# Substitutions in a nanobody against a nitrate reductase

The target is a nitrate reductase from Methylobacteriaceae, possibly a single domain of it.

Target sequence: MALFGRAPKPDAAARRRVEAWLRKAGGYGPDTAMSVSEIVCTDPACPGTETVVLLFPPGEKTRAVKIAGALDALSEADVAAALGQD

Starting nanobody (VHH), numbered sequentially along the chain: EVQLLESGGGEVQPGGSLRLSCAASGSISSFYLMSWYRQAPGKQREWVSTILSDGSLIYAESVKGRFTISRDNAKNTLYLQMSSLRAEDTAVYYCARLEISRETGRITSEYWGQGTLVTVKP

In silico complex, binder last:
Amino acid sequence: MALFGRAPKPDAAARRRVEAWLRKAGGYGPDTAMSVSEIVCTDPACPGTETVVLLFPPGEKTRAVKIAGALDALSEADVAAALGQD
Amino acid sequence: EVQLLESGGGEVQPGGSLRLSCAASGSISSFYLMSWYRQAPGKQREWVSTILSDGSLIYAESVKGRFTISRDNAKNTLYLQMSSLRAEDTAVYYCARLEISRETGRITSEYWGQGTLVTVKP
């Protein structure tokens, strides 16, 4: 990840925290790869930053989950609620 | 509708290399991922690697350091370069494209190829 020369987003700690919450709430072990990214919604009806999570559990289909809010604004409850919505 | 066609499978000796290709055609959204999966006889289908529309690369732990996913946008083709192949890599390899709604963040469409067989001989 660090090999591409990009600076980490300022919330590397926030990313690690959200990843830990995802593993806890979803029961994902270390063999489940994750991608946690921020997107900006430019639609006037939903302006703001959102977090998109991709989960690659072994033996299961890829899962995508969107959570309202930027990484540094999410709580553990936000993550748990988003995982329960499916 | 997206159509996917894999190629490049075959027999190889342990330690050898193969490059799989997945040619894509049809409509393409801007928020998606493309993945390789594999299924060995008698086992469940297993995720191998993903490239996201933004170019981010993700690998299953079992293939890290040995497999490289890449994409040629001009040819609309996904690749999987496999090296240091082992008997346990024997499987039918599938290309998949998953489209994601920006509104919901959920996967809205799944497209799969028919698979290409990779056999690593003892």
């Amino acid at each position: 990840m660090a090999l591409f020369g990009r600076a980490p987003k300022p919330d590397a700690a926030a990313r690690r925290r959200v990843e830990a919450w995802l593993r806890k709430a979803g029961g994902y072990g270390p063999d489940t790869a994750m991608s946690v990214s921020e997107i900006v919604c430019t639609d006037p009806a939903c302006p703001g930053t959102e977090t998109v999570v991709l989960l690659f559990p072994p033996g299961e289909k890829t899962r995508a989950v969107k959570i309202a809010g930027a990484l540094d604004a999410l709580s553990e409850a936000d993550v748990a609620a988003a995982l329960g919505q499916d | 509708e997206v159509q996917l066609l894999e190629s490049g499978g075959g027999e190889v000796q342990p330690g050898g290399s193969l490059r799989l290709s997945c040619a894509a055609s049809g409509s393409i959204s801007s928020f998606y991922l493309m993945s390789w999966y594999r299924q060995a006889p008698g086992k469940q289908r297993e995720w191998v690697s993903t490239i996201l529309s933004d170019g981010s690369l993700i690998y299953a732990e079992s293939v890290k350091g040995r497999f490289t996913i890449s994409r040629d946008n001009a040819k609309n083709t996904l690749y999987l370069q496999m090296s240091s192949l082992r008997a346990e890599d024997t499987a039918v390899y599938y290309c998949a494209r998953l489209e994601i709604s920006r509104e919901t963040g959920r996967i809205t469409s799944e497209y799969w190829g028919q698979g290409t067989l990779v056999t690593v001989k003892p």

All structures and binding changes described here are computational predictions, not experimental observations.

Step 1. The substitutions L52I and I58V alter the binder's CDR2, where Leu52 rests against target Leu54 and Ile58 against target Ser35 and Phe56. The pair is computed to be favorable and becomes the baseline. Ile52 and Val58 keep the hydrophobic contacts, though the packing on Ser35 goes. Framework Trp47 gains a backbone hydrogen bond with target Pro58, while binder Arg106 loses its polar links to target Gln85 and Asp86. Compact β-branched side chains may let the nanobody settle better against the target's strands.

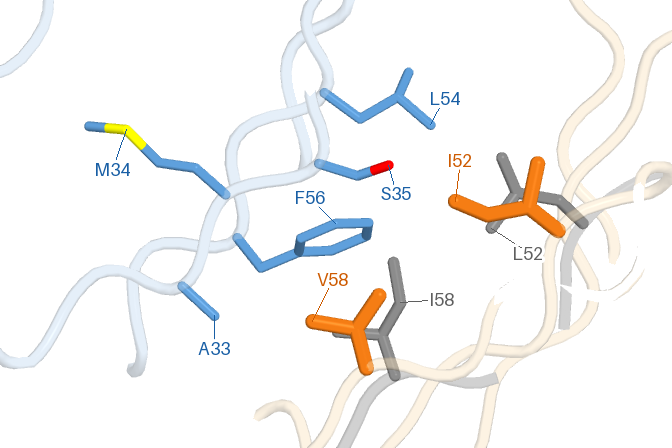
L52I and I58V beside target Ser35, Leu54 and Phe56, with old side chains in gray, new ones in orange and target residues in blue. These views use one predicted model apiece and draw its polar contacts as dashes; the description keeps to bonds found in a majority of the models.

Step 2. In CDR1, F31I and L33I replace the residues that lie against target Val52 and Leu54, respectively. The variant underperforms badly in silico and is dropped. No reliable bound arrangement emerges. Both positions remain hydrophobic, so shape probably matters at one or both: isoleucine lacks the reach of a phenyl ring and branches closer to the backbone than leucine.

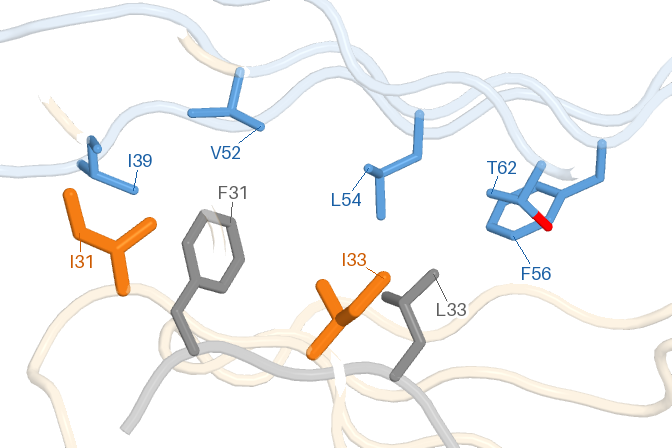
F31I and L33I with target Val52, Leu54 and Phe56.

Step 3. L33I is combined with G55A, L98F and E110D. Binder Leu33 touches target Leu54 and Gly55 grazes target Arg6; in CDR3, Leu98 meets target Thr62 and Glu110 forms a salt bridge with target Lys61. The set comes out behind in the prediction. Ile33 and Phe98 keep their partners, but Asp110 has none, and the binder shifts, losing the packing of Phe31 and Thr50. Aspartate may be too short to reach the lysine, although the other substitutions could also contribute.

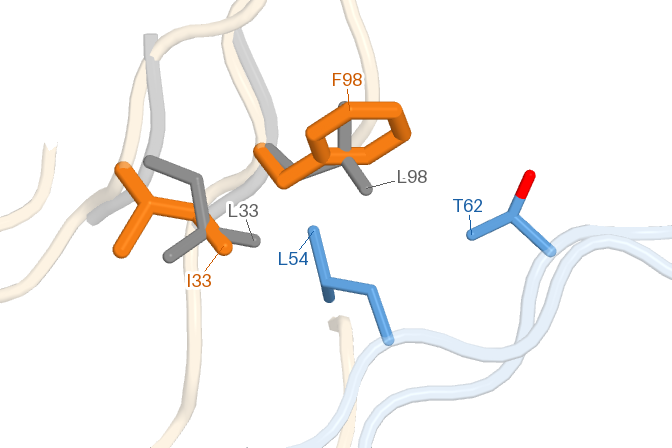
L33I and L98F near target Leu54 and Thr62, with the old binder laid onto the new pose.

Step 4. D54S, Y59V and G105L change residues at the margins of the interface. Asp54 and Tyr59 of CDR2 brush target Arg6 and Ala33, and Gly105 of CDR3 skims the target strand from Ala64 to Lys66. The combination is computed to be unfavorable. The binder cannot be placed with confidence, possibly because leucine needs room that glycine does not.

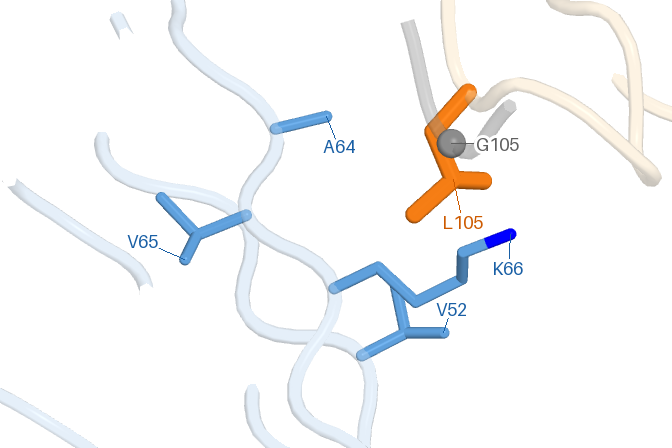
G105L beside target Ala64, Val65 and Lys66.

Step 5. G55E accompanies three CDR3 substitutions, T104F, G105W and I107T. Ile107 sits against target Ala64, whereas Gly55 only grazes target Arg6, and Thr104 and Gly105 lightly touch the strand bearing target Lys66. This variant underperforms the baseline in silico. Its position on the target is uncertain. Two large rings could crowd the loop, and threonine offers Ala64 less nonpolar surface than isoleucine.

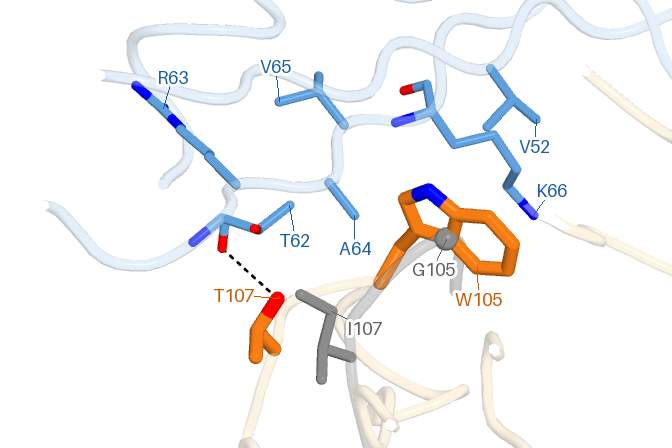
G105W and I107T along target Thr62 to Lys66.

Step 6. The substitutions are I52T, D54S, S56T and R102L. Ile52 contacts target Leu54, Asp54 brushes target Arg6, Ser56 hydrogen-bonds to that arginine, and the backbone of Arg102 bonds to target Lys66. In the prediction, the variant comes out behind. Leu102 keeps the backbone bond and adds contact with target Ile39, but Thr52 hardly reaches Leu54, the Arg6 bond disappears, and binder Ile107 leaves target Ala64. These losses plausibly outweigh the gain.

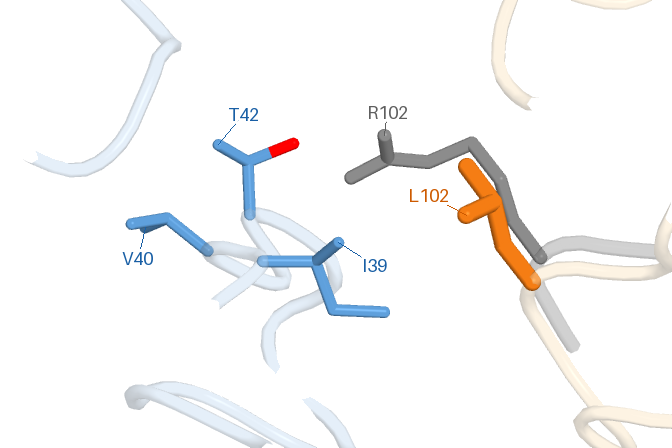
R102L near target Ile39, Val40 and Thr42.

Step 7. F31V, L33H, G55H and I107L span all three CDRs. Phe31, Leu33 and Ile107 cover target Val52, Leu54 and Ala64, respectively, and Gly55 lies close to target Arg6. The result is computed to be strongly unfavorable, and no dependable complex forms in the model. As in step 2, both CDR1 contacts change at once; shrinking one and making the other polar probably suits this hydrophobic surface poorly.

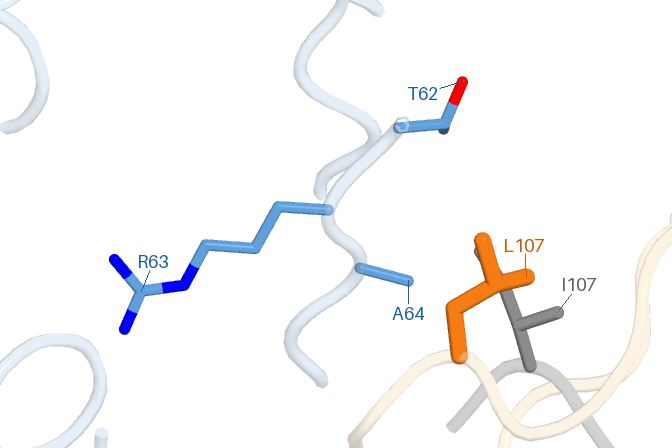
I107L with target Thr62, Arg63 and Ala64.

Step 8. I28T in CDR1 joins I100V, E103R and T108A in CDR3. Ile28 and Thr108 have no steady partner, Ile100 grazes target Leu54 and Ala64, and Glu103 bonds through its backbone to target Lys66. The set outperforms the baseline in silico and is carried forward. Arg103 keeps the backbone bond, framework Tyr37 gains a hydrogen bond to the backbone of target Thr62, and binder Glu110 now lies against target Lys61. The gains occur at unchanged residues, so the contacts do not reveal which substitution helps.

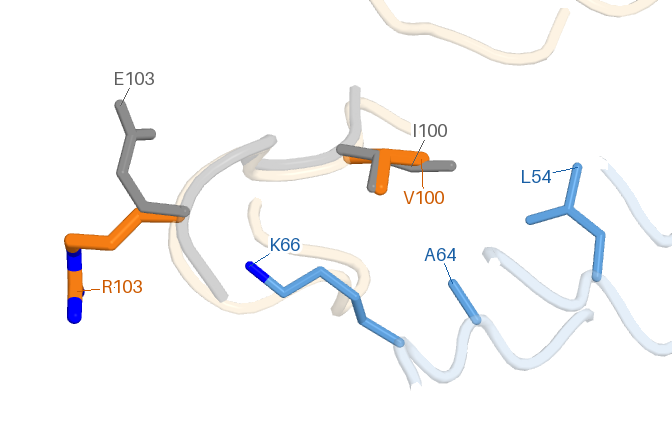
E103R and I100V with target Leu54, Ala64 and Lys66.

Step 9. Y59I, T104Q and R106Y replace residues that make only glancing contacts: Tyr59 with target Ala33, Thr104 with target Lys66, and Arg106 with target Ala64 and Gln85. The variant comes out far behind in the prediction, without a well-defined binding mode. Such light contacts do not explain so large a loss. Tyr59, also replaced in step 4, might support the nanobody's own structure.

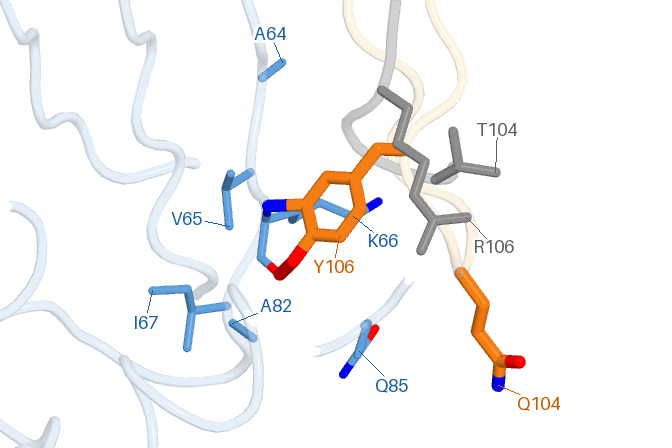
R106Y and T104Q near target Ala64, Lys66 and Gln85.

Step 10. V58I restores the original residue over target Phe56, while T104G and G105W alter the CDR3 segment that skims target Ala64 to Lys66. Together they are computed to be highly unfavorable. No trustworthy placement is found. Ile58 is compatible with a defined complex in the starting design, so suspicion falls more on the loop, where a bulky residue again replaces Gly105.

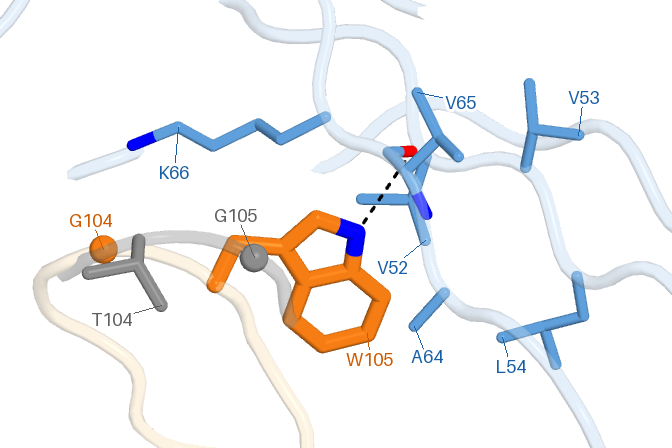
G105W and T104G with target Val52, Leu54, Ala64 and Lys66.

Step 11. I52L, Y59A and E110D are made together. Ile52 rests on target Leu54, Tyr59 brushes target Ala33, and Glu110 both lies against and ion-pairs with target Lys61. In silico, the variant underperforms by a wide margin. Its bound geometry is unresolved. Shortening the acid may break the salt bridge, as in step 3, and the loss of the tyrosine ring or the reversion at 52 may add to the cost.

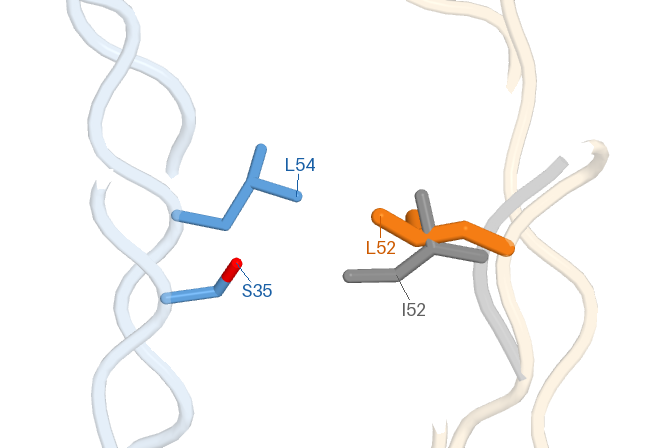
I52L near target Ser35 and Leu54, with the variant laid onto the earlier design's pose.

Step 12. L33W enlarges a residue touching target Leu54 and Thr62, and E110Q removes the charge that pairs with target Lys61. The pair comes out well behind in the prediction. Trp33 reaches target Val52 and Leu54, but Gln110 finds no steady partner and the binder shifts. Despite some new packing elsewhere, Phe31 leaves target Val52, and Tyr37 and Trp47 lose their hydrogen bonds to the target backbone. The indole may displace Phe31 just as the loss of charge loosens CDR3.

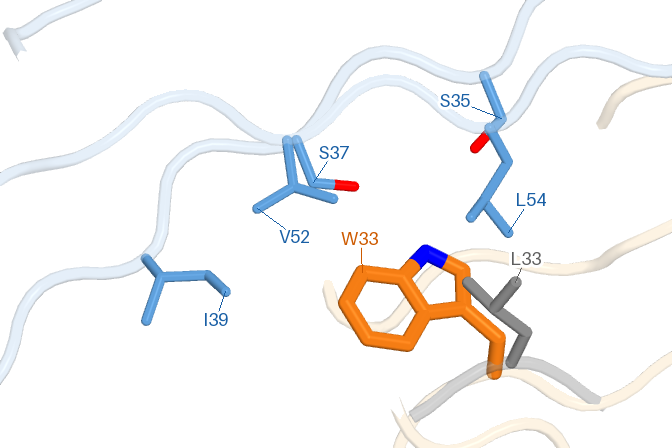
L33W with target Ile39, Val52 and Leu54, the old binder laid onto the new pose.

Step 13. V58T, L98D and R106F replace Val58, which contacts target Phe56, Leu98, which contacts target Thr62, and Arg106, which grazes target Ala64 and Gln85. The combination is computed to be very unfavorable. It yields no reliable complex to inspect. Two nonpolar contacts turn polar, and burying a carboxylate at 98 without a countercharge would be especially costly.

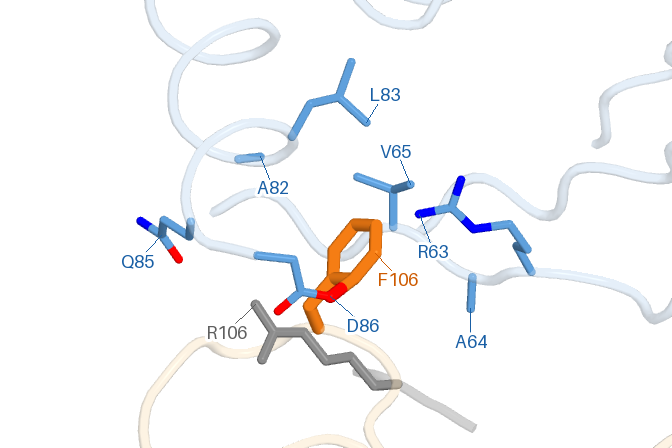
R106F near target Ala64, Gln85 and Asp86.

Step 14. V58M lengthens the side chain on target Phe56, while G105Y and R106H change two residues in light contact around target Ala64. This set underperforms severely in silico, and its placement is again uncertain. Leucine, tryptophan and tyrosine at 105 have now all accompanied that uncertainty. Although none is tested alone, the pattern suggests that the loop needs glycine's small size or backbone freedom.

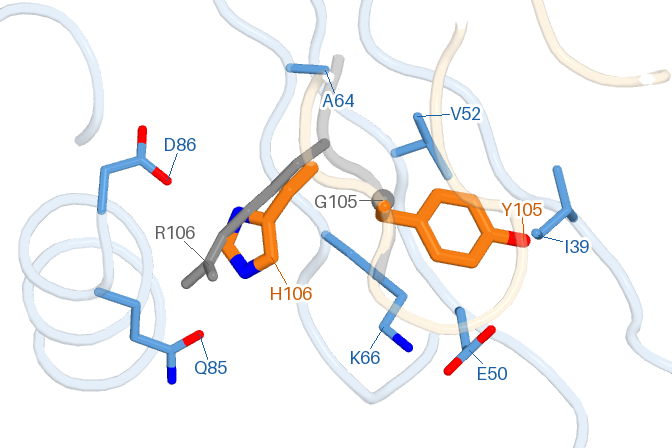
G105Y and R106H with target Val52, Ala64, Lys66 and Gln85.

Step 15. S56T and R102L return, this time with T104Q. In the present baseline Ser56 has no steady partner, Arg102 bonds through its backbone to target Lys66, and Thr104 grazes the same lysine. The variant comes out ahead in the prediction and becomes the baseline. Leu102 preserves the bond and settles against target Ile39, while Thr56 and Gln104 make no lasting contact. The added hydrophobic contact is a plausible reason, though not isolated. In hindsight, the loss in step 6 may stem from I52T, D54S or the Arg6 bond broken there.

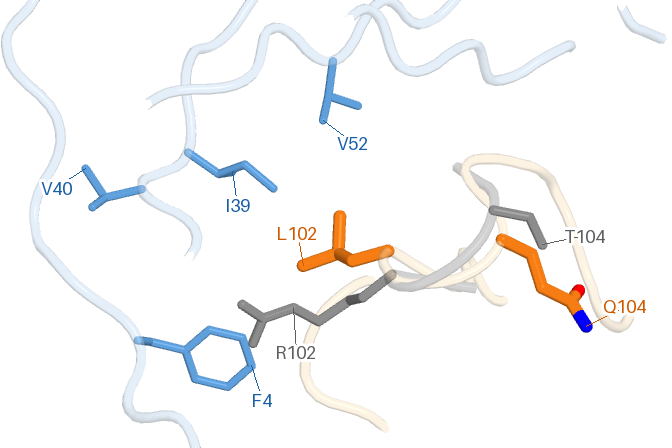
R102L and T104Q near target Phe4, Ile39 and Val52.

Step 16. S30G is combined with L98N, R106Y and I107V. Ser30 has no regular contact, Leu98 leans on target Thr62, and Ile107 covers target Ala64, which Arg106 only brushes. The set is computed to be markedly unfavorable. Asn98 loses Thr62, and Val107 contacts target Thr62 and Arg63 instead of Ala64. Binder Phe31, Tyr37 and Trp47 also lose interactions, suggesting that the larger aliphatic residues of CDR3 help seat the whole binding face.

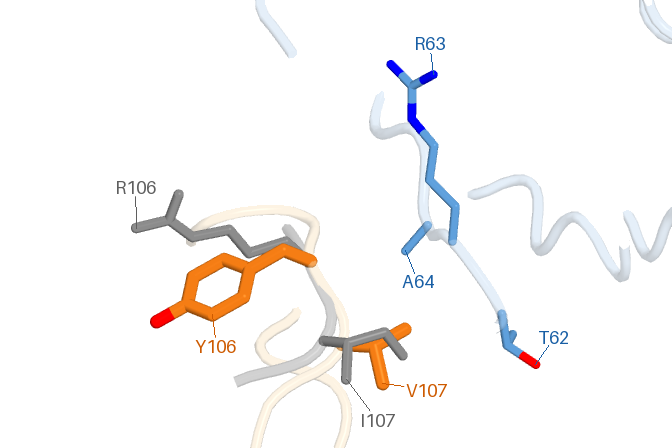
I107V and R106Y beside target Thr62, Arg63 and Ala64.

Step 17. I52L, V58I and L102R revert three residues that lie against target Leu54, Phe56 and Ile39, respectively. The variant falls far behind in the prediction, with no convincing bound arrangement. The result supports the earlier substitutions as a group: arginine presumably gives up the Ile39 contact, and the original CDR2 residues may fit less closely.

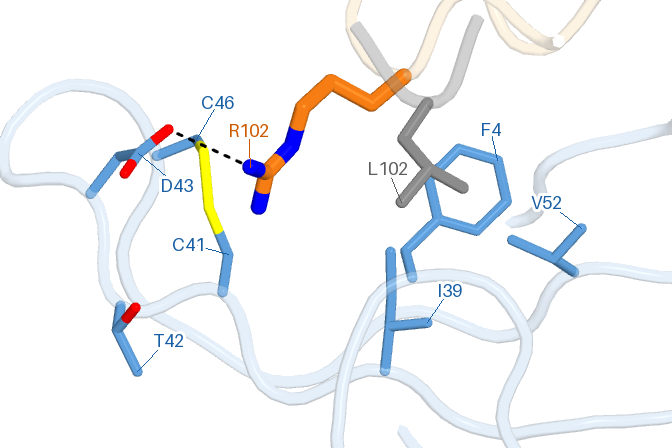
L102R with target Phe4, Ile39 and Asp43.

Step 18. S30T, T50V and R103K each roughly preserve side-chain size. Ser30 has no steady partner, Thr50 of CDR2 touches target Phe56, and Arg103 now only grazes target Lys66. The variant underperforms in silico. Val50 and Lys103 keep those contacts, but binder Leu33 trades target Thr62 for Phe56, Tyr37 loses its bond to the target backbone, and Trp47 stops packing against target Pro58. Replacing the hydroxyl of Thr50 with a methyl group may disturb these neighbors.

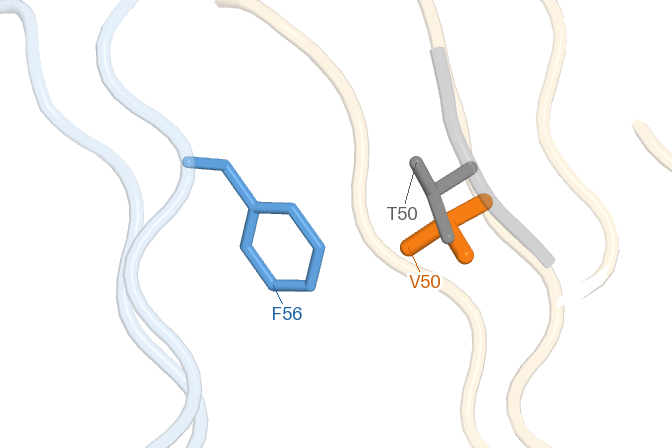
T50V beside target Phe56.

Step 19. V100F, R103Y and R106H place rings in CDR3, where Val100 and Arg106 lightly touch target Ala64 and Arg103 brushes target Lys66. The set is computed to be unfavorable and is not kept. Yet Phe100 meets target Val52 and Ala64, Tyr103 reaches target Ala45, and binder Leu33 regains target Leu54, while His106 has no steady partner. The contacts do not account for the loss; strain in the loop is one possibility.

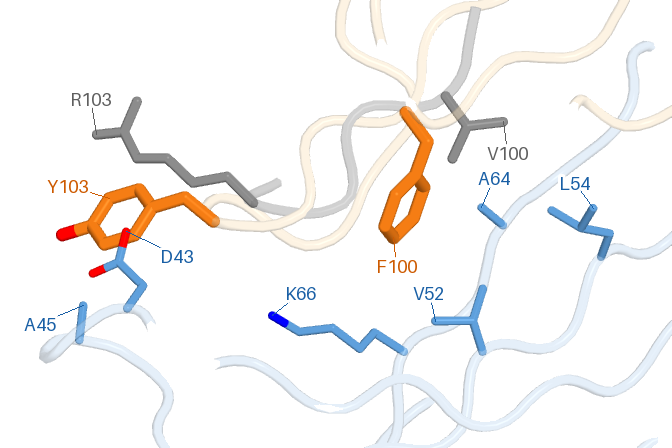
V100F and R103Y with target Ala45, Val52, Ala64 and Lys66.

The best design is the baseline from step 15. It carries L52I and I58V from step 1, I28T, I100V, E103R and T108A from step 8, and S56T, R102L and T104Q from step 15. It far outperforms the starting nanobody in silico, and its interface is predicted with moderate confidence.

Final sequence: EVQLLESGGGEVQPGGSLRLSCAASGSTSSFYLMSWYRQAPGKQREWVSTIISDGTLVYAESVKGRFTISRDNAKNTLYLQMSSLRAEDTAVYYCARLEVSLRQGRIASEYWGQGTLVTVKP

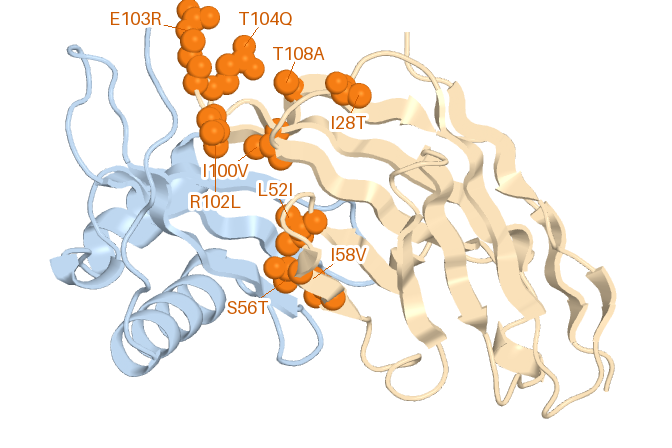
The final complex, with the target in pale blue, the binder in pale orange and side chains that differ from the start as orange spheres.

Against this target, the predictions favor closely fitted, mostly nonpolar side chains over the exposed strands. Aromatic Phe31 covers target Val52 and Leu54, and Trp47 covers target Ala33, Phe56 and Pro58. Compact, β-branched Thr50 and Val58 meet target Phe56, as Ile52 meets target Leu54. Aliphatic residues complete the surface: Leu33 and Leu98 on target Thr62, Leu102 on target Ile39, and Ile107 on target Ala64. The favored polar anchors are Tyr37 bonded to target Thr62, backbone hydrogen bonds from Trp47 to target Pro58 and from Leu102 to target Lys66, and a glutamate at 110 with the length and charge to pair with target Lys61.

The predictions disfavor designs that put bulk at binder position 105, reshape Phe31 or Leu33, replace Tyr59, make positions 52, 58 or 98 polar, or shorten or neutralize Glu110. Each of these cautions is inferred from substitutions made in groups. Across them, preserving the fit of the existing anchors is favored over adding contacts with larger rings.